User: The target is the Amphi-Trp domain-containing protein from a SAR202 cluster bacterium.

Target sequence: MNTSDSNEKSKVDSEFQKYSLVGSPFKDQLKELDRLIEKTKSGTNIQIETDQENLIAIAPMKAMQGKLKCSISKSETNNWLLKLKIN

Starting nanobody, numbered sequentially: QVQLQESGGGSVQAGGSLKLSCAASGRPLEKLSVGWFRQAPGQDREFVATIFRDRSTDYADSVKGRFTISRDNAKNTGYLQMNSLKPEDTAVYYCAALELEPDERGEWSLYWGQGTQVTVSS

Predicted structure:
């Protein structure tokens, strides 16, 4: 096994496809959230960075609508990270 | 924690109006994001409307222009005014609330009411 840091980072990162919506208008971010929810239902774990509190306020409700698990954390740049995966 | 109780559902003919209420307890409503979802028989819950802490709103395309979400922080109650109702609006309507500050474990809390039935006859 190579270095543990490399393997741990690769394993975690490769399980989530990463997207950033930072800078887009809320309506466009909401459309993309809906699309990414559908992609998650197909079996792809998705991570989304957003600068919109309103996206965070609705994402858990939309994830539940799609029968997905949603977790939320803050990024180092005072943005939010959403993680979506199948229940 | 937070408890949500919906009221105001009922039966109405197409073209009619209803106003739903969502009474919150355990937390000041102004600290929450409030939304309405609905579930028709045999279908998954679908988004209807939300009102954010900054008072901006968002609506599903199917209800825009007909439904109005609002809140009264003094009464700790959210509302959904439903006008020009159609038979396809028939569903159980659920109030939902999201805390935007994580708890001590870093988890966001999503709360649901038990639902109120809306039936629209043609």
């Amino acid at each position: 096994m190579n270095t543990s840091d490399s393997n741990e980072k690769s394993k975690v990162d490769s399980e989530f496809q990463k997207y950033s919506l930072v800078g887009s208008p809320f309506k466009d971010q909401l459309k993309e959230l809906d699309r990414l929810i559908e992609k998650t239902k197909s079996g792809t774990n998705i991570q989304i960075e957003t600068d919109q509190e309103n996206l965070i306020a609705i994402a858990p409700m939309k994830a539940m609508q799609g029968k997905l698990k949603c977790s939320i954390s803050k990024s180092e740049t005072n943005n939010w990270l959403l993680k979506l995966k199948i229940n | 924690q937070v408890q949500l109780q919906e009221s105001g559902g009922g039966s109405v003919q197409a073209g009619g109006s209803l106003k739903l209420s969502c009474a919150a307890s355990g937390r000041p409503l102004e600290k929450l994001s409030v939304g309405w979802f609905r579930q028709a028989p045999g279908q998954d819950r679908e988004f209807v409307a939300t009102i954010f802490r900054d008072r901006s709103t968002d609506y599903a395309d199917s209800v825009k222009g007909r439904f109005t979400i609002s809140r009264d922080n003094a009464k700790n109650t959210g509302y959904l005014q439903m006008n020009s109702l159609k038979p396809e609006d028939t569903a159980v309507y659920y109030c939902a609330a999201l805390e935007l500050e994580p708890d001590e474990r870093g988890e966001w809390s999503l709360y649901w009411g038990q639902g109120t039935q809306v039936t629209v006859s043609s």

All structures and binding outcomes here are predictions, with nothing measured.

In the first trial, what do G35->V in the binder's CDR1 and D54->F in CDR2 do?

Expert: The calculation disfavors them. Neither the start nor this more hydrophobic variant docks reliably, so contacts offer no explanation.

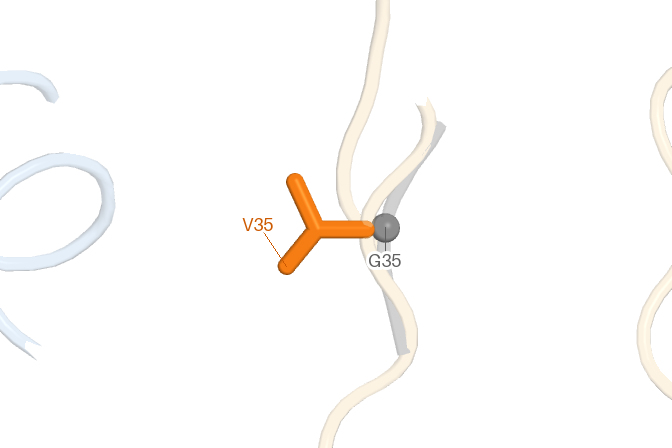
G35->V in overlaid designs, with no target residue nearby; close-ups show old side chains gray, new ones orange and target residues blue. Dashes in these pictures mark polar contacts in a single prediction; the description keeps to bonds found in a majority of the models.

User: What about G35->K with L100->Y in CDR3?

Expert: This pair is disfavored by the calculation. Adding a charge and an aromatic ring leaves the binder's placement uncertain.

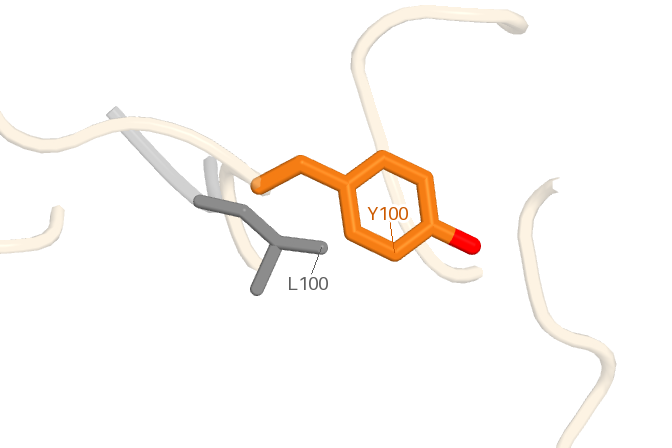
L100->Y in overlaid designs, with no target residue nearby.

User: And D54->W with D58->N, both in CDR2?

Expert: The start is favored over this variant. The loop sheds negative charge, but no dependable interface emerges to interpret.

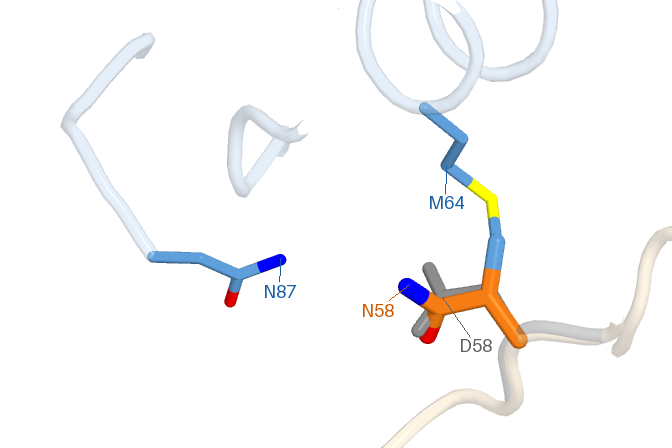
D58->N in overlaid designs, near target M64 and N87.

User: How do F52->W in CDR2 and W108->I in CDR3 fare?

Expert: They are disfavored. With one aromatic enlarged and another removed, there is still no trustworthy pose.

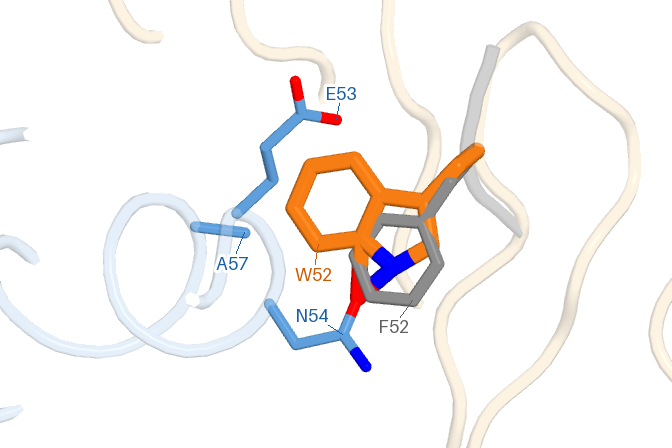
F52->W in overlaid designs, near target E53, N54 and A57.

User: What happens with L100->I and G106->V in CDR3?

Expert: The calculation strongly favors them, making this the best design so far. A credible pose appears, with binder I100 against the target's helical I56, and binder V106 against I72 and S73 on a target strand. Both new side chains are hydrophobic and beta-branched, and may restrain the loop while covering nonpolar surface. Their individual contributions are unclear.

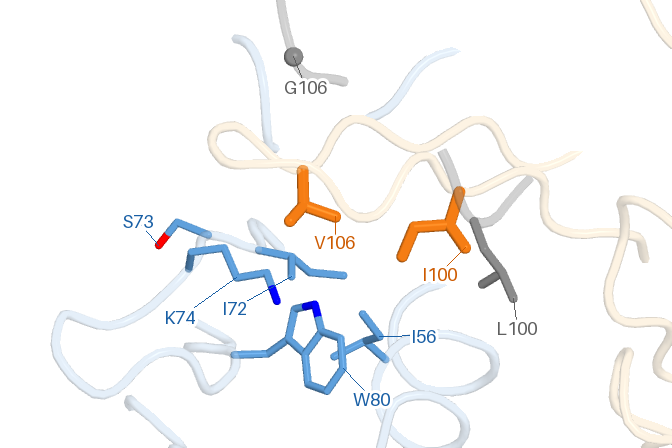
G106->V and L100->I in overlaid designs, with target I56, I72, S73, K74 and W80.

User: Keeping those, what about A96->V and S109->N in CDR3?

Expert: That combination is disfavored. Binder V96 meets target M61 as alanine did, and position 109 still lacks a stable contact. Binder W112 gains target M64, but binder R45, F47 and L98 lose target Q65, K62 and M61, respectively. The larger valine may shift the fit.

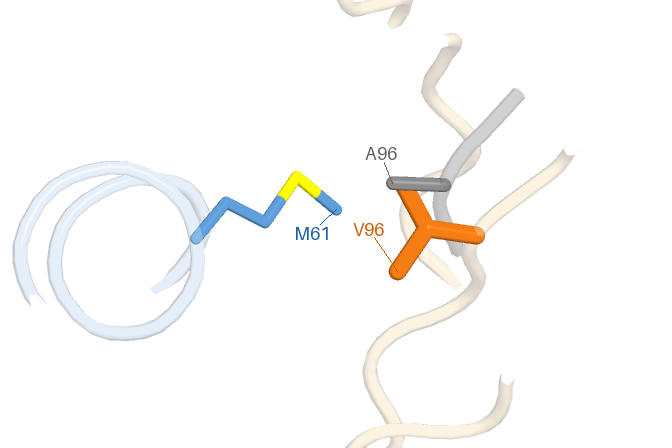
A96->V beside target M61.

User: What does F52->W do alongside E107->Y in CDR3?

Expert: The calculation strongly disfavors the pair, and the pose becomes unreliable. Binder F52 nestles among target F26, N54, A57 and I58 in the best design so far, whereas binder E107 has no consistent partner. Tryptophan may be too bulky there, though the tyrosine could also contribute.

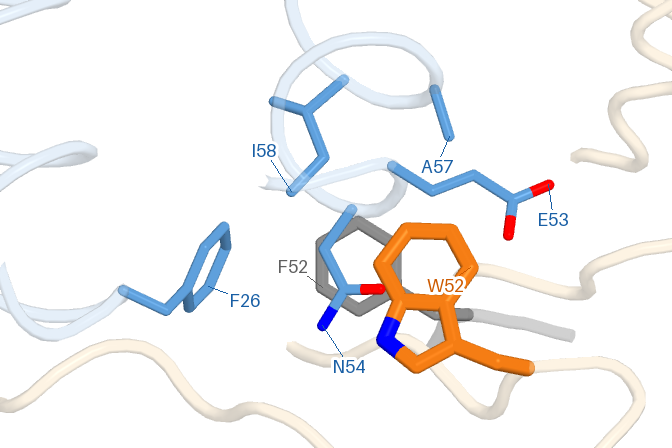
F52->W with target F26, E53, N54, A57 and I58.

User: And L110->F with Y111->R, at the end of CDR3?

Expert: These are heavily disfavored, leaving no credible docking. Before the change, binder L110 lies against target M61 and M64, while binder Y111 makes no lasting contact. A rigid ring may suit those methionines less than leucine does, but the new charge is another possible cause.

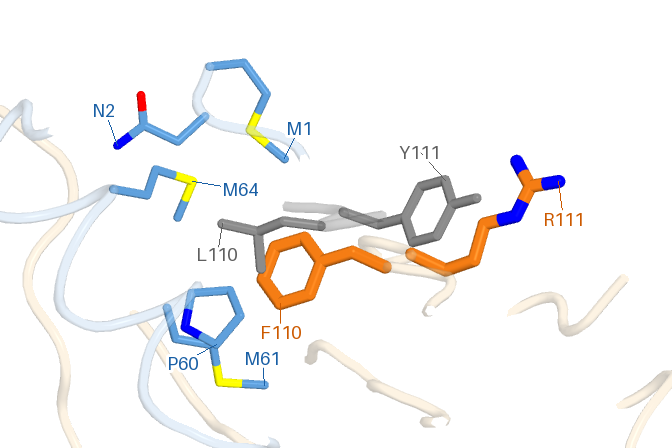
L110->F and Y111->R with target M1, N2, P60, M61 and M64.

User: How about G35->F with S56->Y in CDR2?

Expert: The calculation disfavors this variant. Binder position 35 goes from grazing target M61 to packing on it and I58. Binder position 56 trades a hydrogen bond to target N54 for contact with F26. Binder W112 gains target M61, but binder R45, F47 and T50 lose target Q65, K62 and I58. The rings seem to displace existing packing.

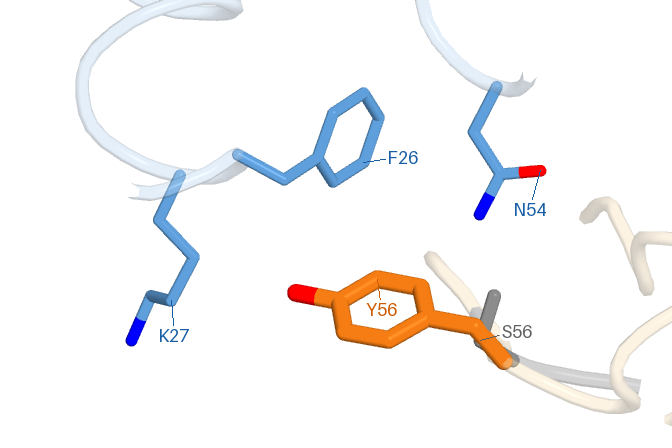
S56->Y with target F26, K27 and N54.

User: What comes of F52->M and I100->G?

Expert: They are strongly disfavored, and the binder has no reliable placement. The substitutions remove the ring seated by target F26 and I58 and the side chain covering target I56. Lost hydrophobic packing and a floppier CDR3 are both plausible reasons.

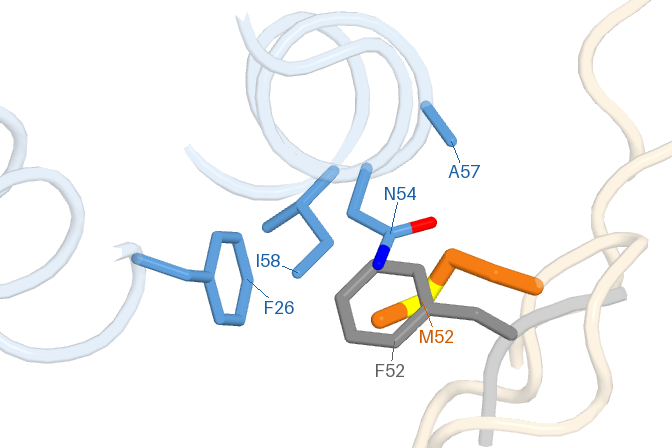
F52->M with target F26, N54, A57 and I58.

User: What about A97->S and Y111->I in CDR3?

Expert: This trial is disfavored. Binder position 97 still only brushes target M61, and 111 remains unengaged. Elsewhere, binder D44 and D58 gain salt bridges to target K67 and K62, and binder F47 gains a backbone hydrogen bond with target Q65. These apparently cannot offset binder F37 and R45 leaving target Q65 and binder L98 leaving target M61.

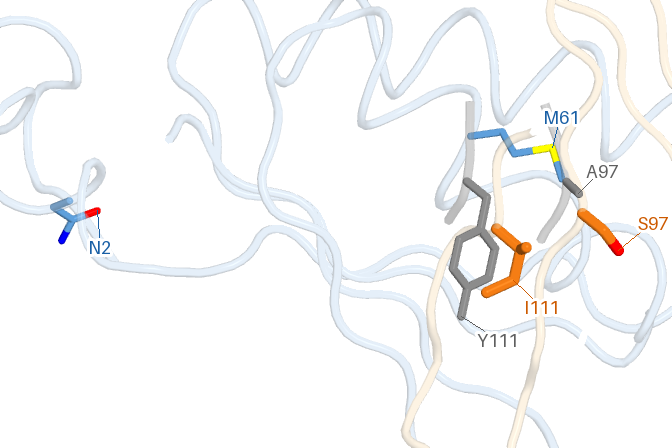
A97->S and Y111->I with target N2 and M61.

User: And L98->I with W108->Y, also in CDR3?

Expert: Favored by the calculation, this becomes the best design so far. Binder I98 keeps leucine's contacts with target A57, P60 and M61. Binder Y108 retains target P60 and I72, gives up tryptophan's packing on M64 and C70, and hydrogen-bonds to the C70 backbone. Binder W112 takes up target M64. A ring with a hydroxyl plausibly suits this junction of helix and strand, although isoleucine may share the credit.

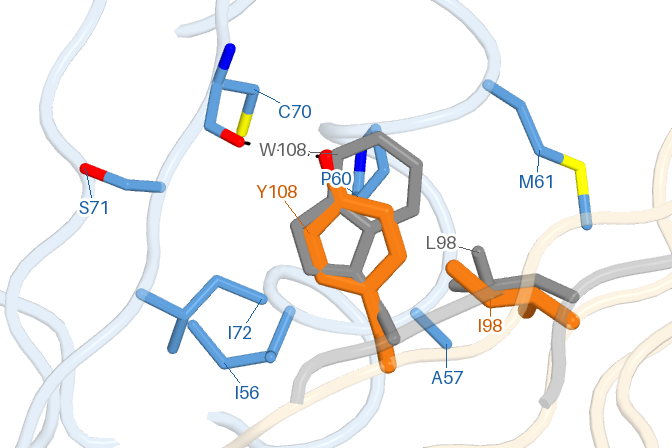
W108->Y and L98->I with target I56, A57, P60, M61, C70, S71 and I72.

User: Carrying those forward, what do D54->N and D58->Y do?

Expert: The calculation disfavors them. Binder D54 hydrogen-bonds to target N54, but its neutral replacement hardly reaches that residue. Binder Y58 adds target F26 and K27 to aspartate's contact with L30. The hydrogen bond may be worth more than the wider packing.

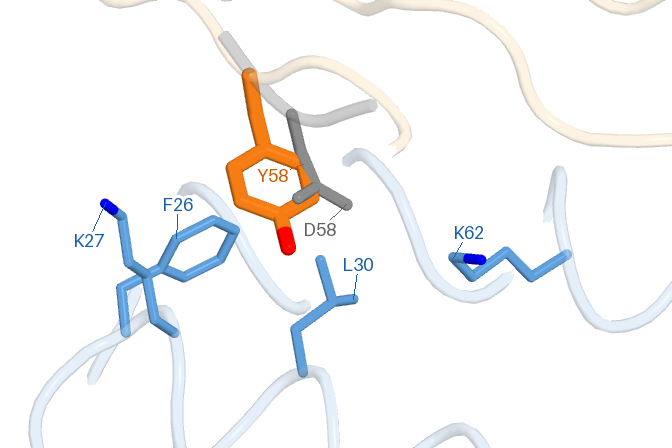
D58->Y with target F26, K27, L30 and K62.

User: How does D54->L fare with A97->P?

Expert: It is strongly disfavored, and the docking becomes uncertain. Leucine's side chain cannot reproduce the hydrogen bond to target N54. Binder A97 only skims target M61, so any harm from proline might come from distorting the base of CDR3.

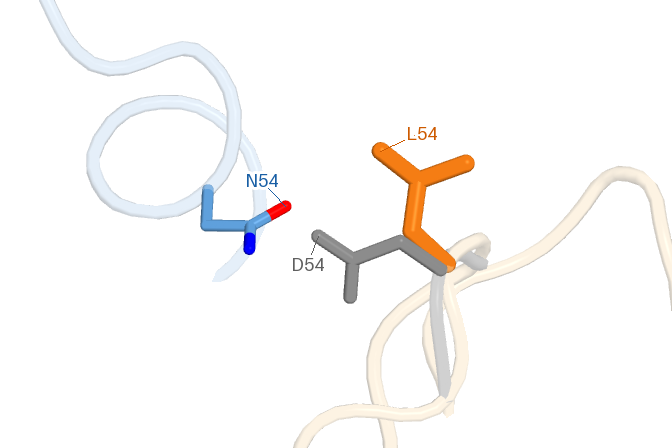
D54->L overlaid on the earlier design's pose, beside target N54.

User: What about R53->H in CDR2 with I100->L?

Expert: The best design so far is favored over this one. Binder R53 forms a salt bridge with target E53, which the shorter, mostly neutral histidine loses. Binder L100 contacts target I56 and A57 as isoleucine does, though binder V106 slips off target W80. The missing charge pair is a likely cost, but it is not isolated.

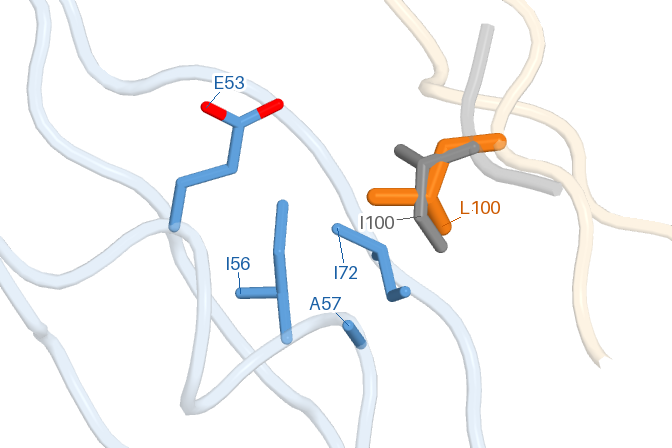
I100->L with target E53, I56, A57 and I72.

User: And D58->F with A96->G?

Expert: The calculation disfavors the pair. Binder F58 spreads from target L30 onto F26 and K27, while glycine keeps little of alanine's contact with target M61. Binder Y108 and W112 gain packing on target C70 and M61. However, binder F52 and I98 lose target I58 and M61, and binder D54 loses its hydrogen bond, suggesting a poorer fit along the helix.

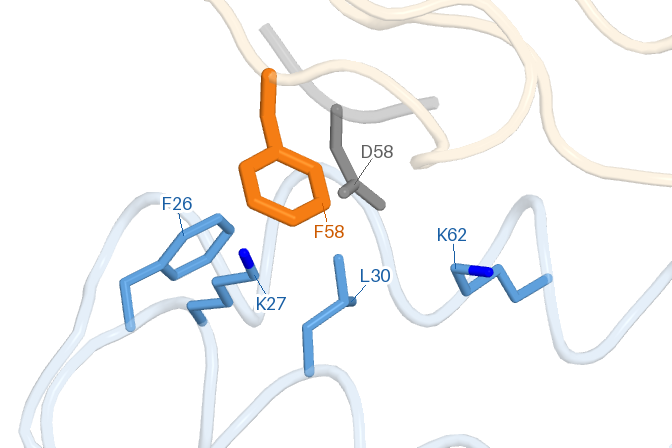
D58->F with target F26, K27, L30 and K62.

User: What if D54->L comes with A97->W?

Expert: This is heavily disfavored. Neither new residue holds a contact, so the hydrogen bond to target N54 and the light touch on M61 disappear. Binder F37 and F47 also leave target K62, and binder L110 leaves target M64. Both leucine variants alter position 97 too, so the cause remains shared or uncertain.

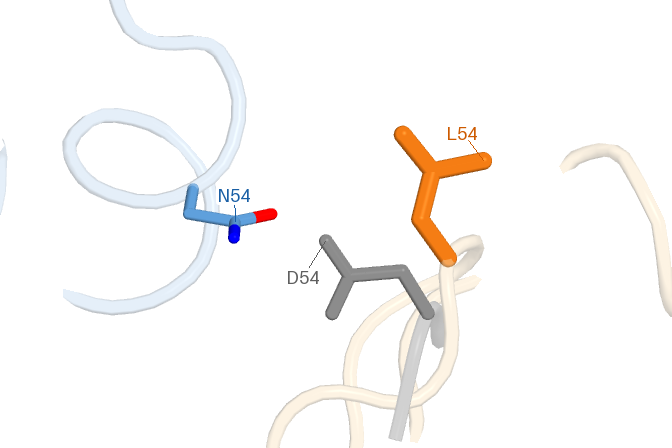
D54->L beside target N54.

User: What do V106->E and L110->Y do?

Expert: The calculation strongly disfavors them. Binder V106 sits against target I72, S73 and W80, whereas glutamate only grazes I72 and S73, probably because its charge suits that largely nonpolar patch poorly. Binder Y110 keeps target M61 but exchanges M64 for P60. Binder F37 loses target K62 and Q65, and binder F47 loses K62 as well.

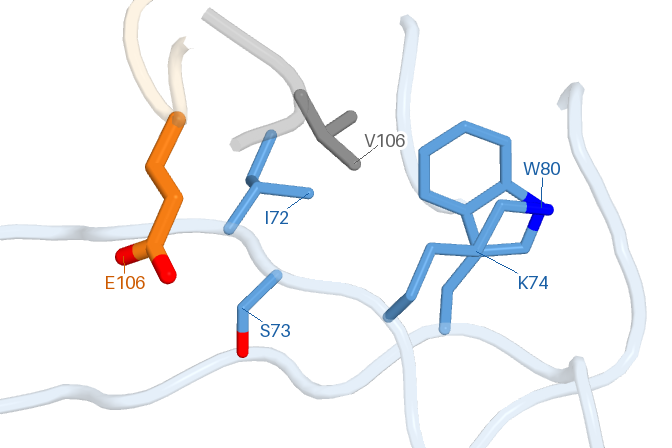
V106->E with target I72, S73, K74 and W80.

User: Which design is best overall, and what does this target want?

Expert: The design carrying L98->I, L100->I, G106->V and W108->Y is strongly favored over the start, though its predicted interface is only moderately certain.

Final sequence: QVQLQESGGGSVQAGGSLKLSCAASGRPLEKLSVGWFRQAPGQDREFVATIFRDRSTDYADSVKGRFTISRDNAKNTGYLQMNSLKPEDTAVYYCAAIEIEPDERVEYSLYWGQGTQVTVSS

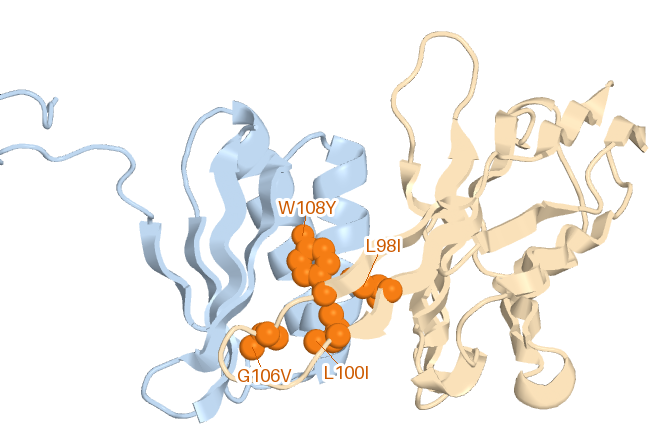
The final complex, with the target pale blue, the binder pale orange and substituted side chains as orange spheres.

The predictions favor a hydrophobic CDR3 spanning the target's helix and strands. Small A96 and aliphatic I98, I100 and L110 in the binder cover target I56, A57, P60, M61 and M64. Compact, nonpolar binder V106 meets target I72 and W80, and binder Y108 offers both a ring and a hydrogen bond to the target's C70 backbone. The binder's framework aromatics F37, F47 and W112 extend the packing across target M61, K62, M64 and Q65.

In CDR2, the predictions favor keeping phenylalanine at 52 against target F26 and I58, a positive R53 opposite target E53, and polar D54 and S56 bonding to target N54.

Since substitutions always come in pairs, warnings about single positions are tentative. The calculation disfavors variants that replace those polar partners, swap out binder F52 or A97, put rings at binder 35, 58 or 110, or place a charge at binder 106. Added contacts are not favored when they come at the expense of the existing fit along the helix.